# Mutational analysis of a minibinder against a BrnT family toxin

Target, a bacterial BrnT family toxin: MKLVWDTQKRNKNLQKHGLAFEDADQVFMRPTLEFLDDRFEYGEDRWIAIGMLGVQCVALVYTEQGEALRVISMRKATKEEQNAYEKAVLF

Starting minibinder, 66 residues: RGIPPLVQESPSGRVRVEAYGEPDNLEFVIVFFDEDPKRIIRVPLPKGITDAELRAAMRELIEKYQ

Backbone model:
């Protein structure tokens, strides 16, 4: 899997959330619950993926860019997001 | 994706399971119809899954989510 990102967004995300975009491939190596993010007209399809990074449930926003995935943000999942993931995926 | 998907749908048409990827790097995508917003579940598969195991797993997912 090939991941790409904007370096300044990667650094800001790490500073704000303590999560490095370099770890996103680990999230995709496990099951994900995903939603099309249609909150705005982005000019591209954006997905919100709820998944696991180690023992931490995370929410990862990405878009498809050719055969790569462009990582836009990654944060800890909310309790609601974690509950949805557990219900849909972990059983 | 390099291989045409293997697809199974529930009798109601509410759930579809698609298998994507190369023979030793497969994943399921479970698509839920009548969902707003559109949602999926993506499940990476272990290497070396046989065709019989793949088809059985697809049937189990249809049963689980239908």
């Amino acid at each position: 899997m090939k991941l790409v990102w904007d370096t300044q967004k990667r650094n800001k995300n790490l500073q704000k959330h303590g999560l490095a975009f370099e770890d996103a491939d680990q999230v995709f190596m496990r099951p994900t619950l995903e939603f099309l993010d249609d909150r705005f007209e982005y000019g591209e399809d954006r997905w919100i993926a709820i998944g696991m990074l180690g023992v931490q449930c995370v929410a990862l926003v990405y878009t498809e860019q050719g055969e790569a995935l462009r990582v836009i943000s990654m944060r800890k999942a909310t309790k609601e997001e974690q509950n949805a993931y557990e219900k849909a995926v972990l059983f | 994706r390099g291989i045409p998907p293997l697809v199974q749908e529930s009798p109601s048409g509410r759930v579809r399971v698609e298998a994507y990827g190369e023979p030793d790097n497969l994943e399921f995508v479970i698509v839920f119809f009548d969902e707003d917003p559109k949602r999926i579940i993506r499940v990476p598969l272990p290497k070396g899954i046989t065709d019989a195991e793949l088809r059985a797993a697809m049937r189990e997912l249809i049963e689980k989510y239908q």

The site centres on the target strand from T32 to L36. The binder's fourth strand and the preceding loop run alongside it, with binder K38, I40 and R42 making backbone hydrogen bonds to target L36, E34 and T32, respectively. Binder P44 rests against target M29, R30 and P31, while K64 and Y65 of the binder's helix reach the target's C-terminal end.

All structures and binding effects are computed rather than measured, with a model scoring each interface. Each candidate is made from, and compared with, the incumbent, the best design so far.

## 1. K38Q, R42K, V43I, Y65F

Together, K38Q, R42K, V43I and Y65F are inferior by the score. Binder K42 keeps the salt bridge to target E34, but Q38 loses the backbone bond to target L36, and I43 leaves target P31. Lacking a hydroxyl, binder F65 cannot bond to target A88. Any of these losses may contribute.

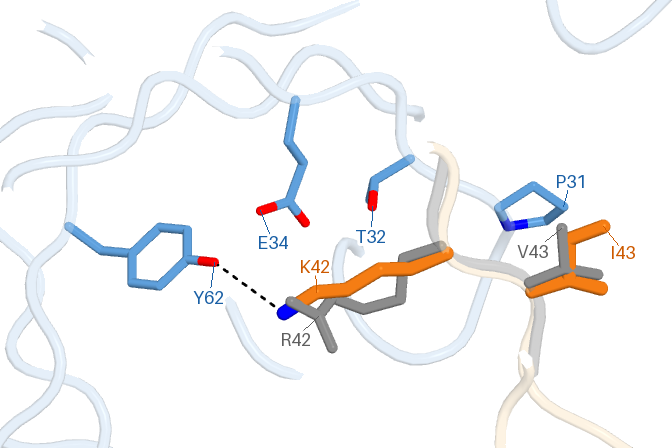
R42K and V43I (old side chains gray, new orange) near target P31, T32, E34 and Y62 (blue). The close-ups each come from a single predicted structure, whose polar contacts are dashed; only those that persist from model to model count as bonds in the text.

## 2. I41H, R42D, V43M, K64V

The combination of I41H, R42D, V43M and K64V is expected to reduce affinity sharply. The binder cannot be placed reliably, so its new contacts are unknown. The replaced residues include binder I41, which lies against target A88, and K64, which bonds to target F91.

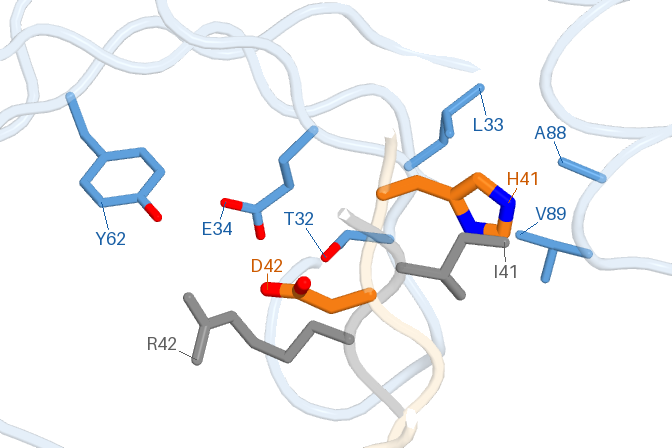
R42D and I41H, laid onto the incumbent's pose, near target L33, E34 and A88.

## 3. P37E, K38A, I41T, R42G

With P37E, K38A, I41T and R42G, the candidate is far inferior by the score. No dependable complex emerges. Threonine offers target A88 less nonpolar surface than isoleucine, and glycine makes strands more flexible, so either could loosen the pairing.

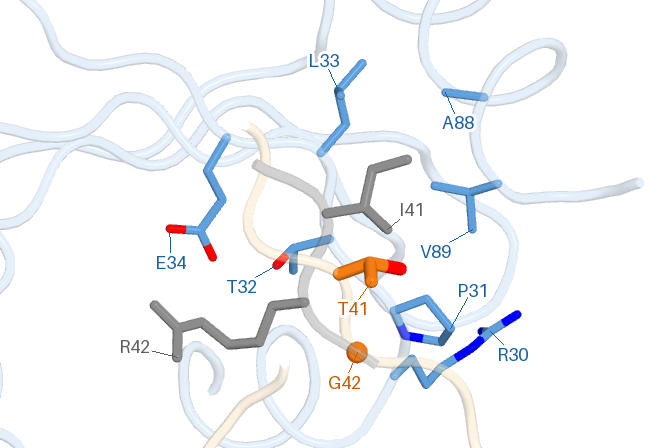
R42G and I41T, superimposed on the incumbent's pose, beside target T32, L33, E34 and A88.

## 4. K38T, R42P, V43I

K38T, R42P and V43I are expected to hurt greatly. The binding geometry is again uncertain. Proline has no amide hydrogen and fits strands poorly, so it plausibly disrupts pairing with target T32, though it is not tested alone.

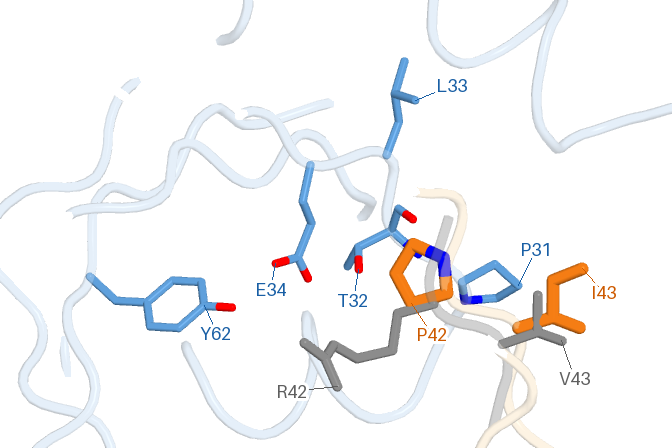
R42P and V43I, laid onto the incumbent's pose, with target P31, T32 and E34.

## 5. R39M

R39M alone is expected to enhance affinity, and this candidate becomes the incumbent. Arginine at this strand position contacts target F35, whereas methionine covers both L33 and F35. A flexible, uncharged side chain probably suits this hydrophobic pair better. Nearby, binder P37 and K38 gain packing against target F35 and L36, while binder V43 loses target P31.

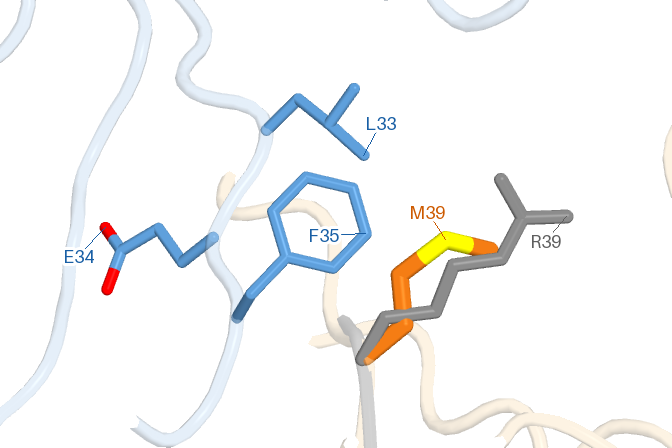
R39M beside target L33, E34 and F35.

## 6. K38N, I41V, R42S, P44Y

The candidate carrying K38N, I41V, R42S and P44Y is inferior by the score. Backbone bonds to target L36 and T32 survive, but the salt bridge to target E34 goes. The shorter binder V41 no longer packs against target L33 and A88, and Y44 keeps target M29 but loses R30 and P31. Thinner packing is a likely cost.

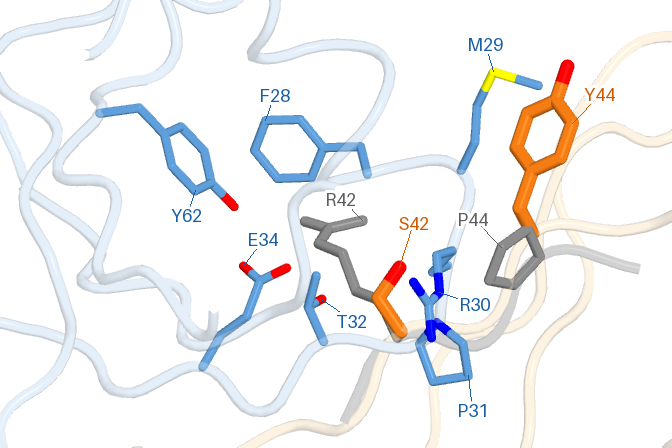
R42S and P44Y near target M29, R30, P31, T32 and E34.

## 7. P44R

On its own, P44R is expected to reduce affinity. Proline nestles against target M29, R30 and P31, where a helix gives way to a loop, while arginine only brushes target M1, F28 and M29. This corner appears to suit a compact ring better than a long, charged chain.

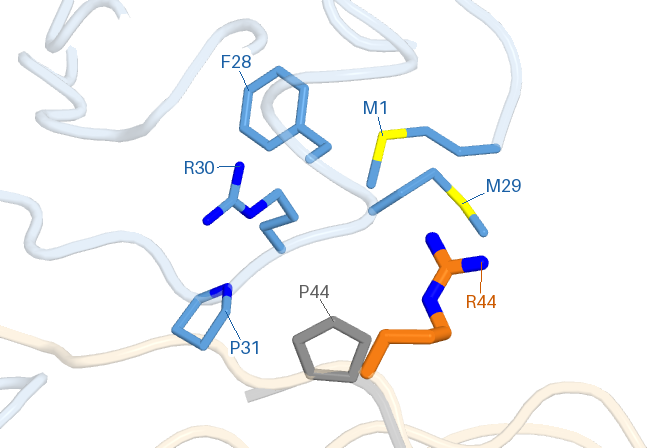
P44R with target M1, F28, M29, R30 and P31.

## 8. K38Q, M39L, I40T

A large reduction in affinity is expected from K38Q, M39L and I40T. Binder L39 preserves methionine's contacts, but Q38 loses its backbone bond to target L36 and its packing there and on W47. Binder T40 keeps its backbone bond to target E34 but no longer packs against E34 or W47. The contacts point to binder positions 38 and 40 without separating them.

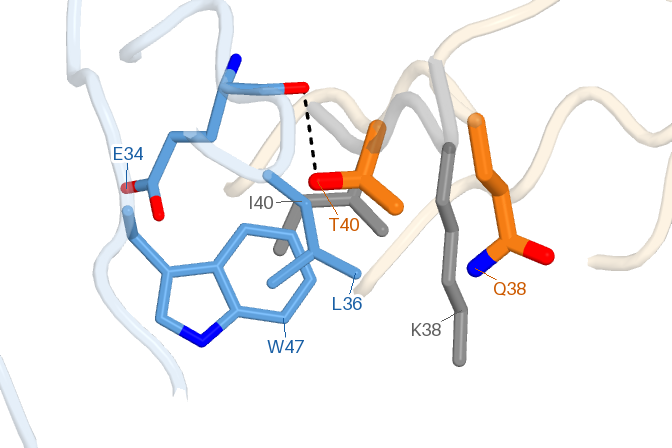
I40T and K38Q near target E34, L36 and W47.

## 9. P11E

P11E leaves the score essentially unchanged and is not adopted here. Neither residue at this binder loop position makes a lasting contact with the target, consistent with a neutral result.

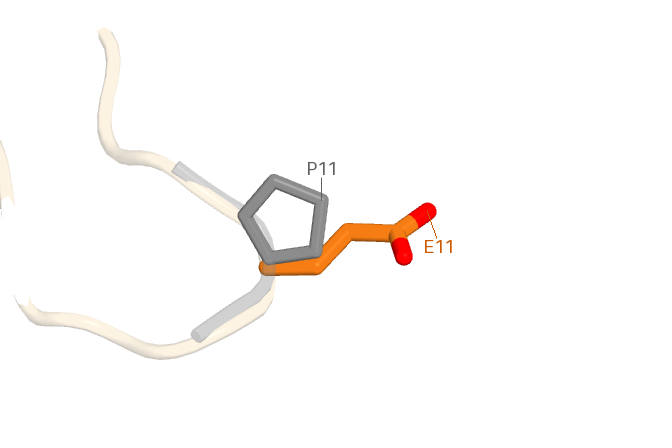
P11E, with no target residue close enough to draw.

## 10. P37M, I40R, I41E

Combined, P37M, I40R and I41E are far inferior by the score. The model finds no reliable placement. All three original residues pack against the target, and two become charged. Glutamate beside nonpolar target L33 and A88 is a plausible problem, but the mutations cannot be judged separately.

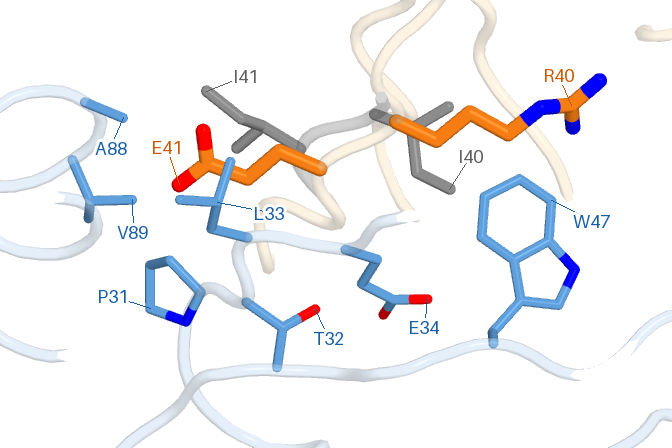
I40R and I41E, laid onto the incumbent's pose, near target L33, E34, W47 and A88.

## 11. R42Q

R42Q is expected to help and joins R39M in the incumbent. Glutamine keeps the backbone bond to target T32 but gives up the packing and salt bridge with target E34, so that bridge appears dispensable. The benefit may arise elsewhere: binder K38 loses target W47 but forms a salt bridge with target D38, binder D36 no longer sits near that like charge, and binder Y65 gains packing against target A88.

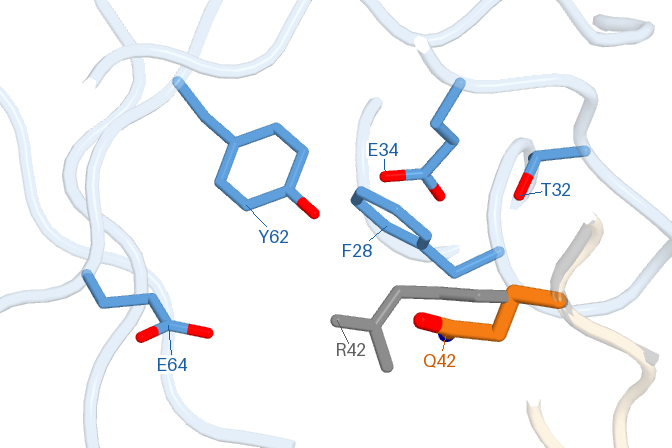
R42Q near target T32, E34, Y62 and E64.

## 12. Q8L, P11E, I40R, Q42R

Q8L, P11E, I40R and Q42R give a candidate that is superior by the score, and all four are carried forward. Binder R40 retains isoleucine's backbone bond and its packing against target W47, adding salt bridges to target E34 and E64 and a hydrogen bond to target Y62. Arginine seems well matched here, with a nonpolar stem for the aromatic ring and a positive tip for the acids.

The restored binder R42 contacts target F28 without its former salt bridge, binder I41 loses target A88, and binder L8 and E11 stay off the interface. I40R is the likeliest contributor, although it is not isolated, and its presence in candidate 10 suggests that its neighbours matter.

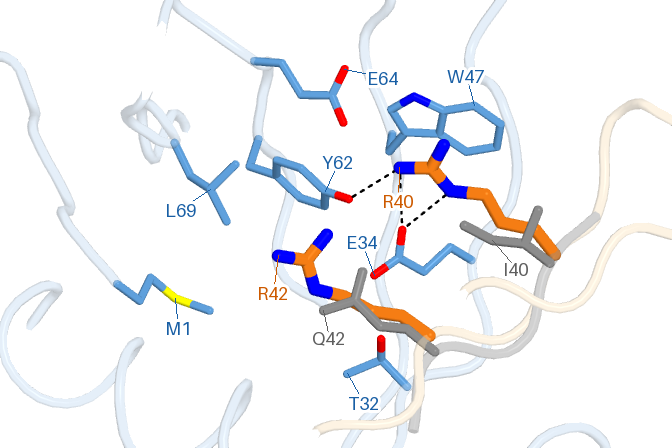
Q42R and I40R with target T32, E34, W47, Y62 and E64.

## 13. S12D

No appreciable effect is expected from S12D, so the incumbent stands. This binder loop position has no stable target contact before or after, although binder I41 regains its packing against target A88.

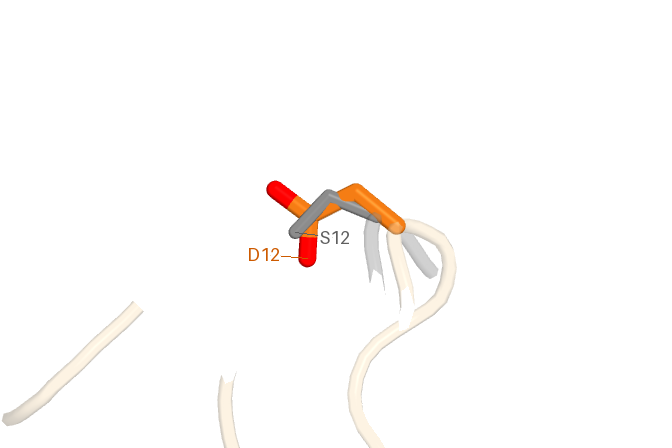
S12D, with no target residue within drawing range.

## 14. R1I, E27Y, M39I, R40S

The set R1I, E27Y, M39I and R40S is expected to hurt severely. Binder S40 keeps only the backbone bond, losing the salt bridges and the contacts with target W47 and Y62. Binder I39 holds target F35 but not L33. Since binder positions 1 and 27 have little contact either way, the strand mutations probably dominate.

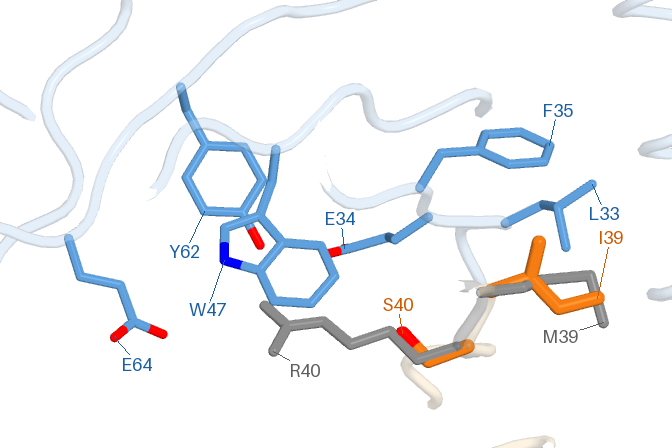
R40S and M39I near target L33, E34, F35, W47, Y62 and E64.

## 15. P5F, L26P, D34A

With P5F, L26P and D34A, the candidate is superior by the score and replaces the incumbent. None of these binder positions, one in the first strand and two in loops, steadily touches the target. Binder V43 regains target P31, and binder E22 is no longer near the like-charged target E67. An indirect effect is possible, but the contacts do not establish a cause.

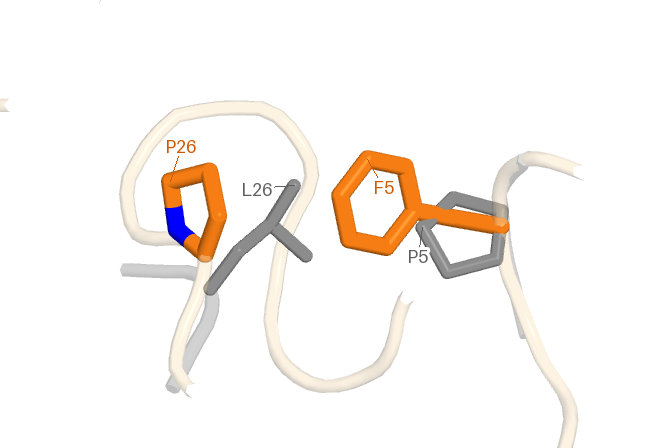
P5F and L26P, with no target residue near enough to show.

## 16. R42E

R42E is about level with the incumbent by the score and is not kept. Glutamate loses packing against target F28 and E34 and brings a like charge near the latter, yet the backbone bond to target T32 persists. Binder R1 also gains contact with target L69. Backbone pairing seems to matter more than charge at binder position 42.

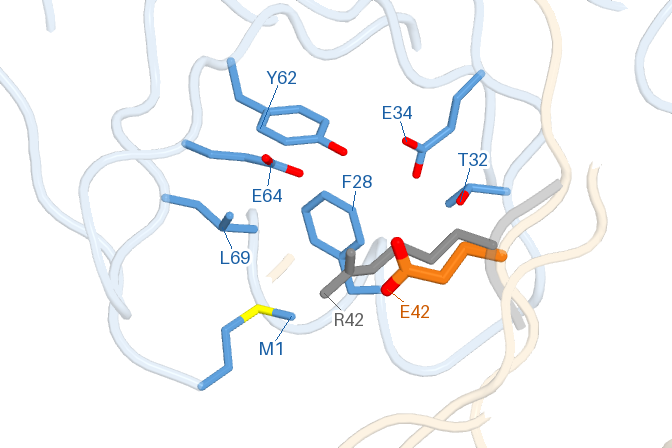
R42E beside target F28, T32, E34 and L69.

## 17. I41V, P44Y, K64R, Y65S

Affinity is expected to fall with I41V, P44Y, K64R and Y65S. Binder V41 loses packing against target L33 and A88, and Y44 trades target R30 and P31 for M1 and F28. In the binder's helix, R64 bonds to target V89 but no longer F91, and S65 loses target A88. New polar contacts from binder R42 to target E34, Y62 and E64 apparently do not compensate.

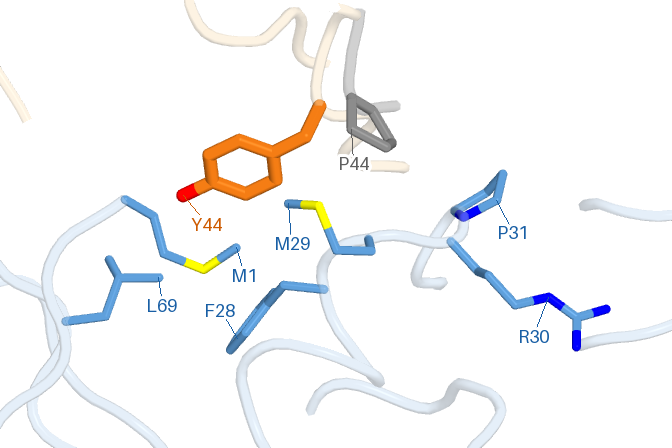
P44Y with target M1, F28, M29, R30 and P31.

## The resulting design and the target's preferences

The best design overall is candidate 15: RGIPFLVLESESGRVRVEAYGEPDNPEFVIVFFAEDPKMRIRVPLPKGITDAELRAAMRELIEKYQ

It differs from the start by P5F, Q8L, P11E, L26P, D34A, R39M and I40R. It is far superior to the start by the score, and its interface is predicted with confidence.

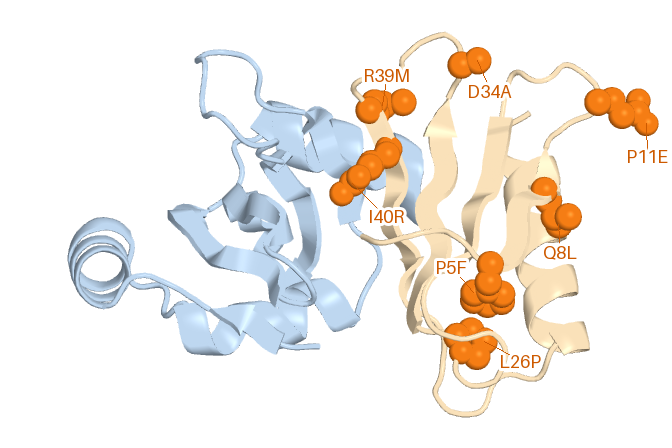
The final complex, with the target pale blue, the binder pale orange and side chains that differ from the start as orange spheres.

The predictions favor a binder whose positions 38, 40 and 42 pair through the backbone with target L36, E34 and T32. Along that strand, they favor methionine at 39 for target L33 and F35, arginine at 40 for the acidic and aromatic patch of target E34, E64, W47 and Y62, isoleucine at 41 for target L33 and A88, and proline at 44 for target M29 to P31. Binder K38 complements target D38, while binder K64 and Y65 donate hydrogen bonds to the target's C-terminal backbone. Among these preferences, only M39 and P44 rest on single mutations.

Binder position 42 accepts arginine, glutamine or glutamate, but glycine, proline and aspartate appear there only in much inferior combinations. The predictions also disfavor bulky residues at binder position 44 and, on the evidence of combined mutations, short polar residues at 40, smaller or polar residues at 41, and loss of K38 or Y65.